# Designing a nanobody against an Artemisia annua RWP-RK protein

The target is an RWP-RK domain-containing protein from Artemisia annua, possibly a single domain of it.

Target sequence: MEYSKRTIKQYFHMPIKQAAKELNVGIATLTCNCRNVGIHRWPYRKLKSIQTLIDYLQVENGGAQPEKNKREILKELKEEKRQMEENPNIQLAITTRQFSQCHFKAMYEK

Starting nanobody, numbered sequentially along the chain: EVQLVESGGGVVQPGGSLRLSCVASRIDDDDIIRAWYRQTPGNQRDWLATILPLDLFMYADSVKGRFTVSRDNAKNTVYLQMNSLRPEDTALYYCRDELRGYWGQGTLVTVSS

The predicted pose of the binder on its target:
Amino acid sequence: MEYSKRTIKQYFHMPIKQAAKELNVGIATLTCNCRNVGIHRWPYRKLKSIQTLIDYLQVENGGAQPEKNKREILKELKEEKRQMEENPNIQLAITTRQFSQCHFKAMYEK
Amino acid sequence: EVQLVESGGGVVQPGGSLRLSCVASRIDDDDIIRAWYRQTPGNQRDWLATILPLDLFMYADSVKGRFTVSRDNAKNTVYLQMNSLRPEDTALYYCRDELRGYWGQGTLVTVSS
Repeated sequence: MEYSKRTIKQYFHMPIKQAAKELNVGIATLTCNCRNVGIHRWPYRKLKSIQTLIDYLQVENGGAQPEKNKREILKELKEEKRQMEENPNIQLAITTRQFSQCHFKAMYEK
Repeated sequence: EVQLVESGGGVVQPGGSLRLSCVASRIDDDDIIRAWYRQTPGNQRDWLATILPLDLFMYADSVKGRFTVSRDNAKNTVYLQMNSLRPEDTALYYCRDELRGYWGQGTLVTVSS
């Protein structure tokens, strides 16, 4: 039995082992199915990392950046998350941008 | 609950280098957000650098190019490599878990001739 890419995408929010269990297939079978429909890497950990960063930037008492930078970074992260959900093979642009050089220092200059 | 322990502080000459470590007693995921701060007497703690998810990093302008952060998830440890040290880098250095708000006890760095 082979699931469509559309069906498999509904399980990206959980580890592949759990997705296999939910779909009543072995992990190896799901991995093969993913390759056949063009999914080469299961995206759960990357999606979780993106969400963690989103949650961090939304916390007012965190090491927050200036509100302007925070809003821009959040917009980019949310779009990259959506793109990863649609095509989990992409390389995240945020990891190759100078995002880390957007100066996470404004909180302490005030 | 979680304890952060900084180490690696000491006395070093101007222009020297030190590597600080911050070990967590309990770390249960790969998505840590940990930061380094420093404090001189009578002043507030100054933010220096942060390790973010997705292998992203942030640095204060005052230390950019001289300080580098890194992590070793297998040891629940983050590092602060400090190069080209100056007397004004003399301070008590702290590690902080940014999401949970926990601070370590600090490690003293003294830069003097």

Every structure and binding outcome here is a computer prediction, not a measurement.

## 1. D31I+D55G+F57T

With D31I+D55G+F57T, predicted affinity falls below that of the starting design, which remains the current lead. The nanobody's D31, in CDR1, hydrogen-bonds to target S49 and rests against T52, while its CDR2 residues D55 and F57 make no lasting contact. Isoleucine cannot form that hydrogen bond, and glycine may loosen CDR2. The variant has no reliable modelled pose, so the cause stays open.

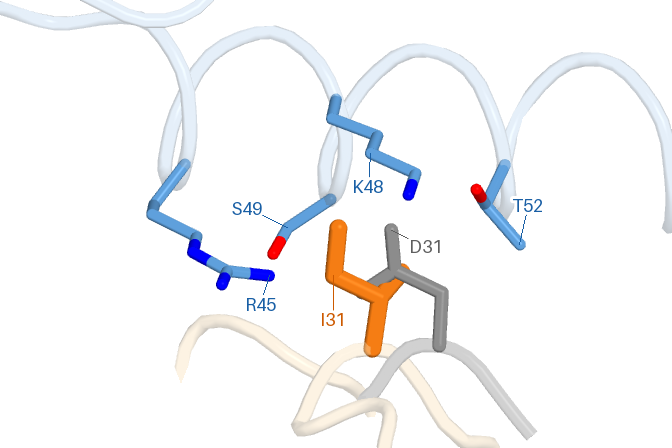
D31I near target R45, K48, S49 and T52, with the old side chain gray, the new one orange and the target's residues blue. Here and below, any dashes link polar atoms that lie close in one sampled model; a bond that most other predictions lack is treated as absent in the text.

## 2. D29G+D30Y+P53F

D29G+D30Y+P53F is expected to hurt badly. In CDR1, D29 only grazes target K48, but D30 forms a salt bridge with target R45 that tyrosine cannot keep. CDR2's P53 nestles against the helix carrying target S49, T52 and L53. No convincing pose emerges, perhaps because the charge pair is lost or because phenylalanine is too large for proline's place.

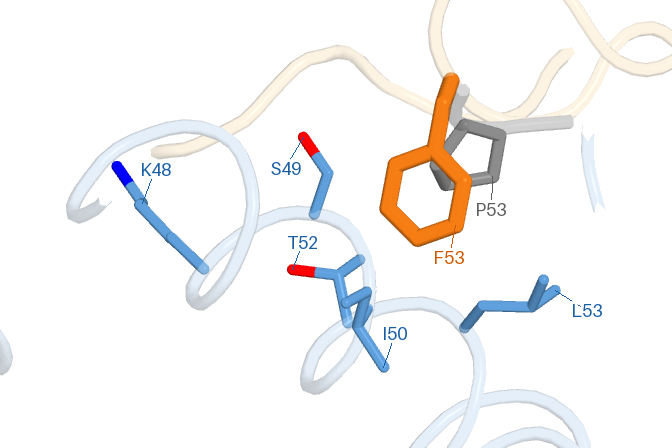
P53F, laid onto the earlier design's pose, beside target S49, T52 and L53.

## 3. D31E+L52F

D31E+L52F leaves predicted affinity about the same, and the current lead stays. The longer E31 keeps the hydrogen bond to target S49 and leans on K48 instead of T52. In CDR2, F52 retains leucine's contacts with target L53 and Y56 and also reaches F104.

The pose shifts, bringing nanobody L99 against target D55 but separating nanobody Y37, W47 and L54 from target Y108, K105 and I50, respectively. Gains and losses appear to cancel.

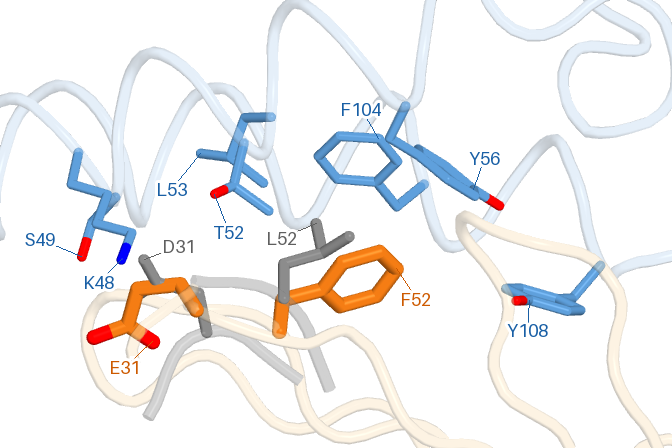
L52F+D31E with target K48, S49, T52, L53, Y56 and F104.

## 4. D31S+L52D

Predicted affinity drops sharply with D31S+L52D, and the model finds no dependable pose. Serine shortens the side chain facing target S49, while aspartate puts a charge where leucine lay against target L53 and Y56. Burying a charge is costly, and phenylalanine was tolerated here, so L52D is the likelier culprit.

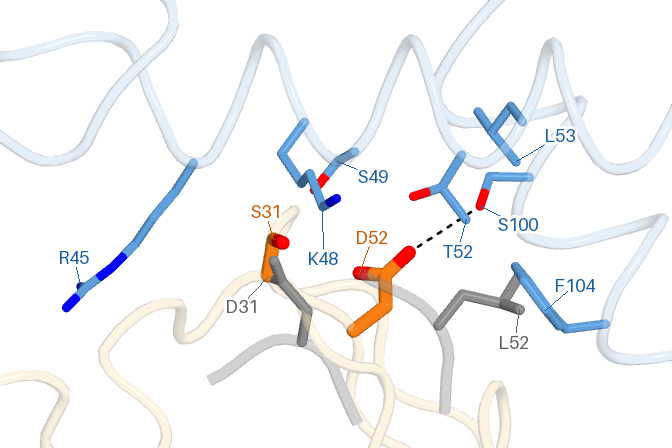
L52D+D31S near target S49, T52, L53 and F104.

## 5. L54H+L56V

L54H+L56V is expected to hurt binding. Both CDR2 leucines cover largely hydrophobic surface: L54 touches target S49, I50 and L92, and L56 touches target I94 and F99. Histidine is more polar and valine is shorter, so either could weaken that packing, though the pose is too uncertain to tell.

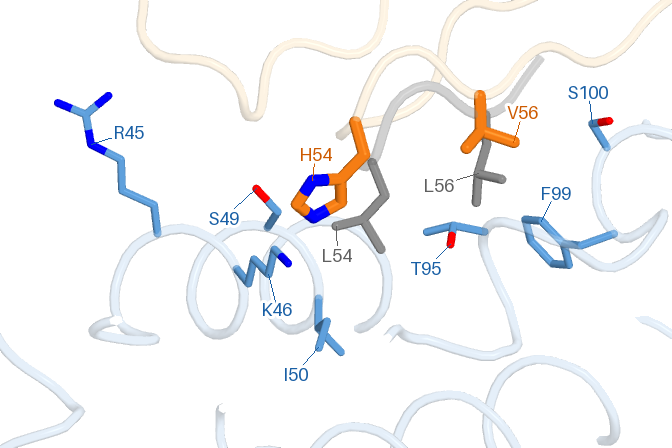
L54H+L56V, laid onto the earlier design's pose, near target S49, I50, T95 and F99.

## 6. L56F+F57Y

For L56F+F57Y, predicted affinity decreases. Phenylalanine keeps nanobody position 56 hydrophobic but puts a rigid ring where leucine met target I94 and F99. F57Y adds a hydroxyl to a residue with no regular partner. There is no trustworthy pose, but the setbacks with both valine and phenylalanine hint that leucine's shape suits position 56.

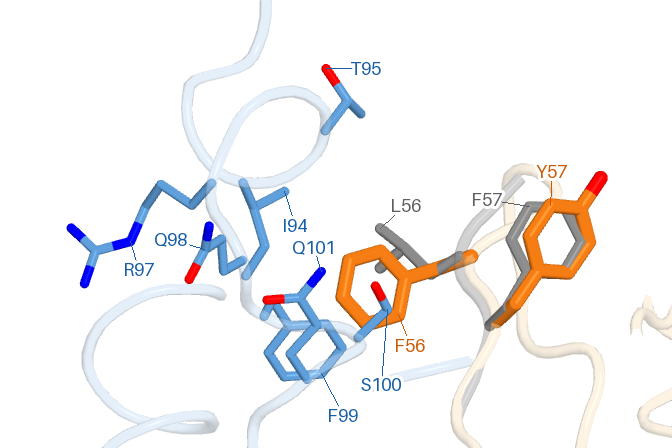
L56F+F57Y, laid onto the earlier design's pose, beside target I94, F99 and Q101.

## 7. D31W+Y59L

D31W+Y59L brings a large fall in predicted affinity. Tryptophan replaces the small aspartate beside target S49 and T52, and leucine replaces a CDR2 tyrosine with no stable target contact. Crowding against the target helix is plausible, as is lost support for CDR2, but the model settles on no pose that would distinguish them.

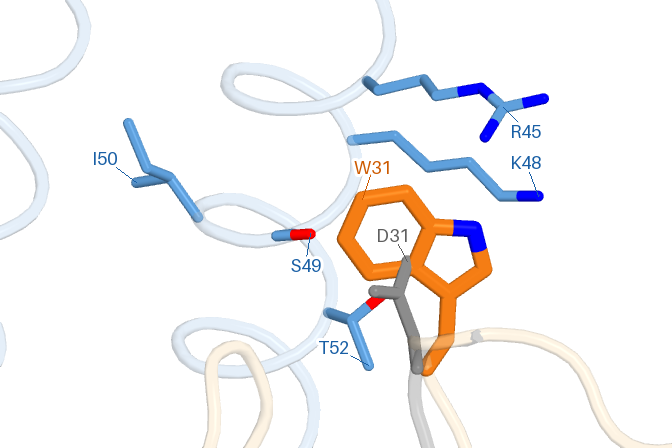
D31W, laid onto the earlier design's pose, near target K48, S49 and T52.

## 8. D30E+D31S+L56Y

Predicted affinity decreases with D30E+D31S+L56Y, and the binding geometry is unresolved. Glutamate keeps the charge that paired with target R45 but holds it farther out, and serine alters the partner of target S49. Tyrosine places another ring where leucine met target I94 and F99, which fits a preference for leucine without proving one.

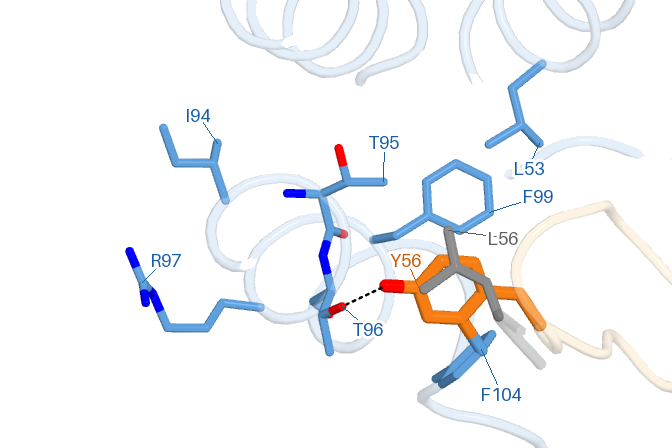
L56Y among target L53, I94, F99 and F104.

## 9. D30E+L99F

D30E+L99F is expected to hurt considerably. Alongside the lengthened acid in CDR1, it enlarges the CDR3 residue L99, which only brushes target T52 and Y56. A light contact need not mean there is room for a ring, although no firm pose is available to show a clash.

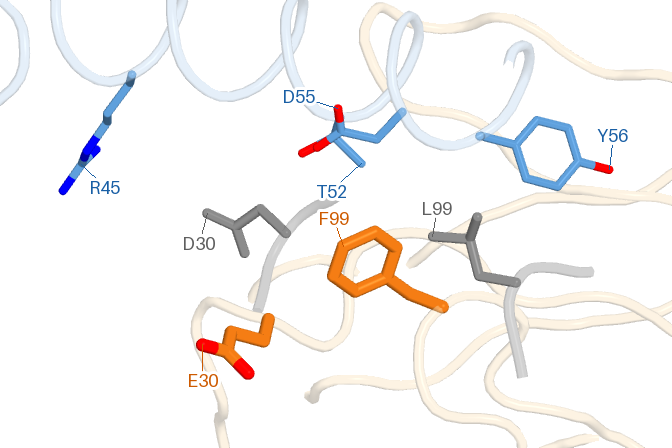
L99F+D30E with target R45, T52, D55 and Y56.

## 10. D31E+L99F

With D31E+L99F, predicted affinity falls steeply, again without a credible pose. E31 kept its hydrogen bond to target S49 in variant 3, which was neutral overall. Suspicion therefore rests on L99F, shared with variant 9: phenylalanine may fit poorly beside target T52 and Y56. The starting design is still the current lead.

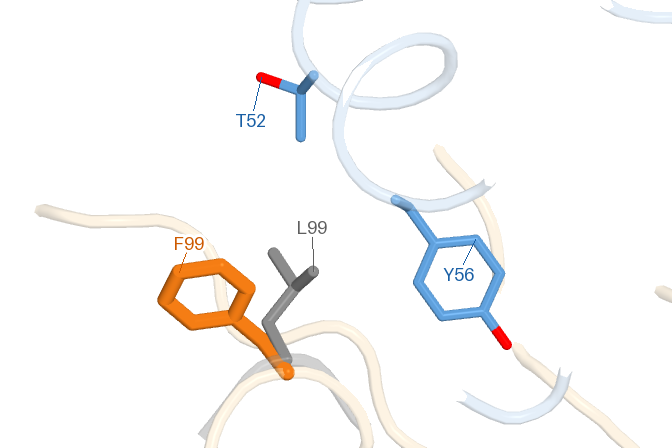
L99F, laid onto the earlier design's pose, next to target T52 and Y56.

## 11. F57K+M58I

F57K+M58I is expected to help greatly, and this variant becomes the current lead. In CDR2, K57 has no persistent target contact, just like the phenylalanine before it, and I58 lies against target F104 as methionine did. The pose shifts, and nanobody L54 loses touch with target I50.

These contacts do not explain the gain. Lysine may suit an exposed position better, or the stiffer, branched isoleucine may steady the loop against the target's aromatic ring.

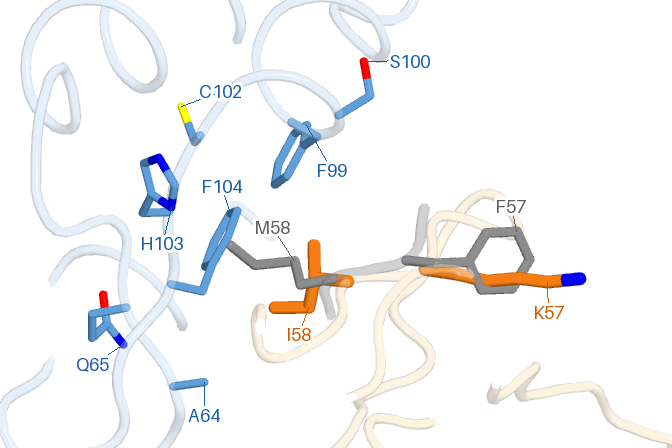
M58I+F57K near target F99, S100, H103 and F104.

## 12. D55N+I58M

Relative to the new lead, predicted affinity falls with D55N+I58M. The nanobody's position 55 stays off the target whether charged or neutral. The restored methionine touches target Y108 as well as F104, so a longer reach is not enough. Isoleucine's shape may matter, though D55N could also contribute.

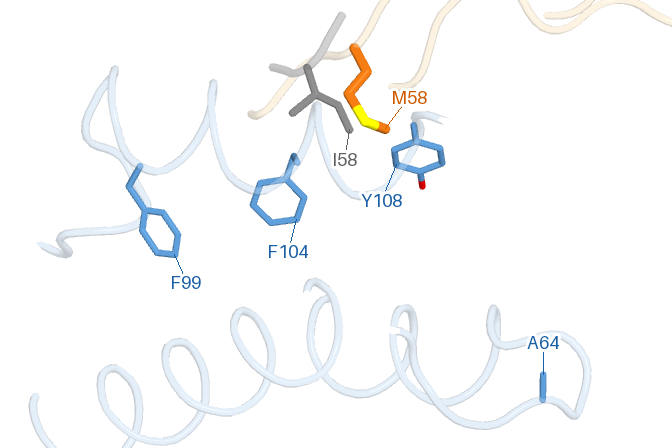
I58M beside target F99, F104 and Y108.

## 13. D31F+I58M

D31F+I58M is expected to hurt, so variant 11 stays in front. In the current lead, D31 touches target K48 and hydrogen-bonds to S49, whereas F31 keeps only K48. M58 spreads across target F104, K105 and Y108, nanobody D30 regains its salt bridge with target R45, and nanobody L99 meets target D55.

The added contacts do not rescue the variant. Both returns to methionine lose ground, which suggests isoleucine is preferred, although neither tests it alone.

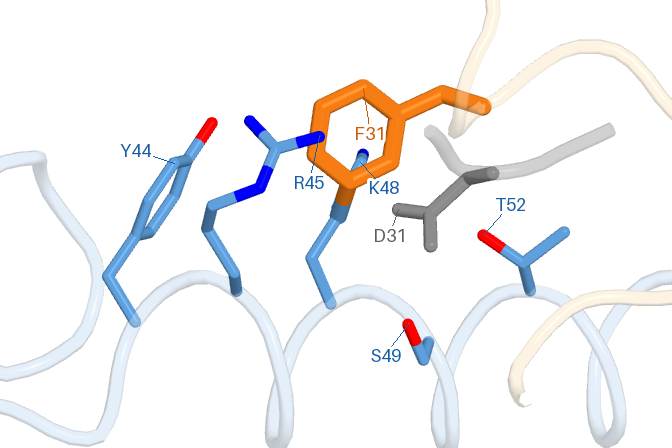
D31F near target R45, K48, S49 and T52.

## 14. D30Y+D31Y+P53V

Predicted affinity decreases heavily with D30Y+D31Y+P53V, and no clear pose survives. Tyrosines replace D30, now only skimming target R45, and D31, which sits by target K48 and S49. This removes negative charge near basic residues and adds bulk. Valine also gives up proline's backbone constraint beside target S49, T52 and L53. Any of these could be responsible.

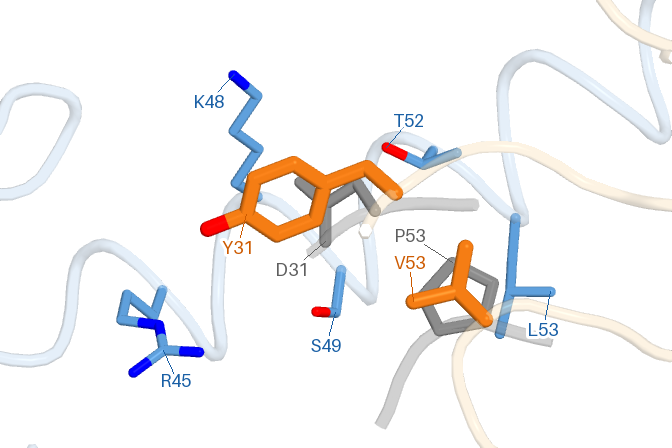
D31Y+P53V with target K48, S49, T52 and L53.

## 15. D31I+L54F+Y59F

With D31I+L54F+Y59F, predicted affinity rises, and the variant takes over as the current lead. I31 gives up the hydrogen bond to target S49 but packs along K48, S49 and T52. F54 keeps leucine's contacts with target S49, L92 and I94 and adds I50, L53 and T95. F59 forms a backbone hydrogen bond to target K105, where tyrosine had no steady partner, and nanobody L99 settles against target D55.

Fuller coverage of a hydrophobic patch by F54 is an appealing explanation, but the credit cannot be divided. D31I also appeared in the weaker variant 1, so its effect may depend on the changes around it.

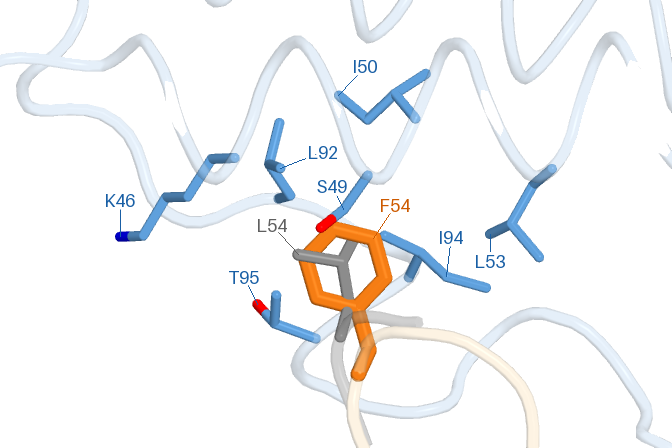
L54F among target S49, I50, L53, L92, I94 and T95.

## 16. D30E+I33Q+I58Y

D30E+I33Q+I58Y is expected to hurt severely and is not kept. In the current lead, D30 pairs with target K48, CDR1's I33 rests on target T52 and Y56, and I58 sits against target Q101, F104, K105 and Y108. The replacements lengthen the acid, make a hydrophobic contact polar and put a large ring in a well-packed spot. Each might disrupt the fit, and the pose is too doubtful to say which does.

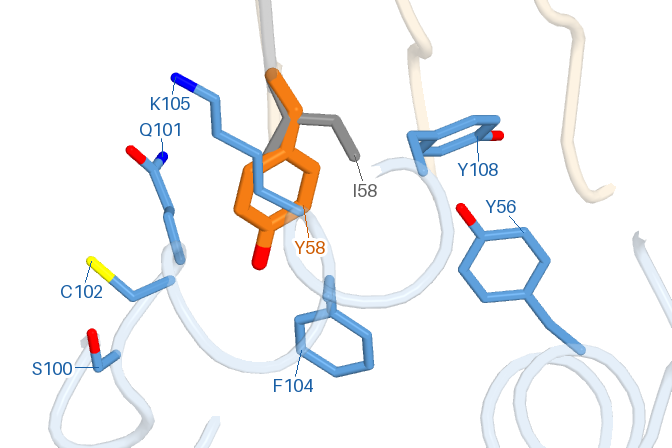
I58Y, laid onto the earlier design's pose, beside target Q101, F104, K105 and Y108.

## What this target wants from a binder

The best design is variant 15, which carries D31I+L54F+F57K+M58I+Y59F. Its predicted affinity is far above the starting design's, though the modelled interface is only moderately certain.

Final sequence: EVQLVESGGGVVQPGGSLRLSCVASRIDDDIIIRAWYRQTPGNQRDWLATILPFDLKIFADSVKGRFTVSRDNAKNTVYLQMNSLRPEDTALYYCRDELRGYWGQGTLVTVSS

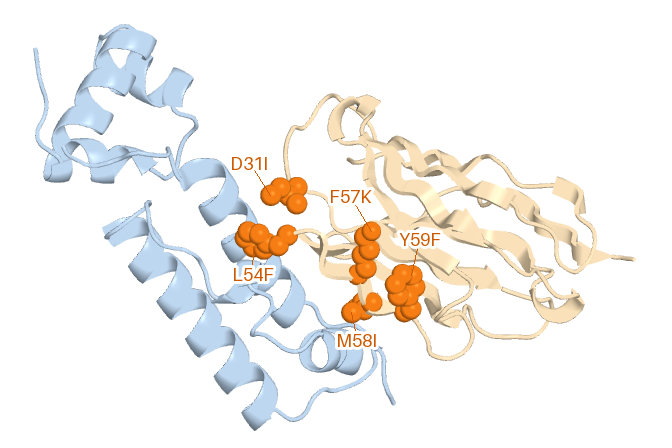
The whole final complex, with the target pale blue, the nanobody pale orange and the side chains that differ from the start as orange spheres.

The predictions favor a largely hydrophobic CDR2 bridging the target's helices. Nanobody L52 and a compact P53 lie against target L53, the aromatic F54 covers the patch around target I50, L92 and I94, and L56 also meets I94. A branched I58 rests on target F104 and its neighbors. Lysine at 57 and phenylalanine at 59 accompany the gains, though their hydrogen bonds to target Q101 and K105 use the backbone.

Around that core, the favored design sets the aliphatic I31, I33 and L99 along the target helix running from K48 to Y56. Acids meet the target's lysines, with D30 pairing to K48 and framework D61 to K105. Nanobody W47, T50 and E98 surround target Y108, the last two through hydrogen bonds.

The predictions argue against a charge at nanobody position 52, histidine at 54, methionine or tyrosine at 58, aromatic rings at 31 or 99, and replacing D30, P53 or L56. Because every variant combines replacements, these are tendencies, and none is established for a single residue alone.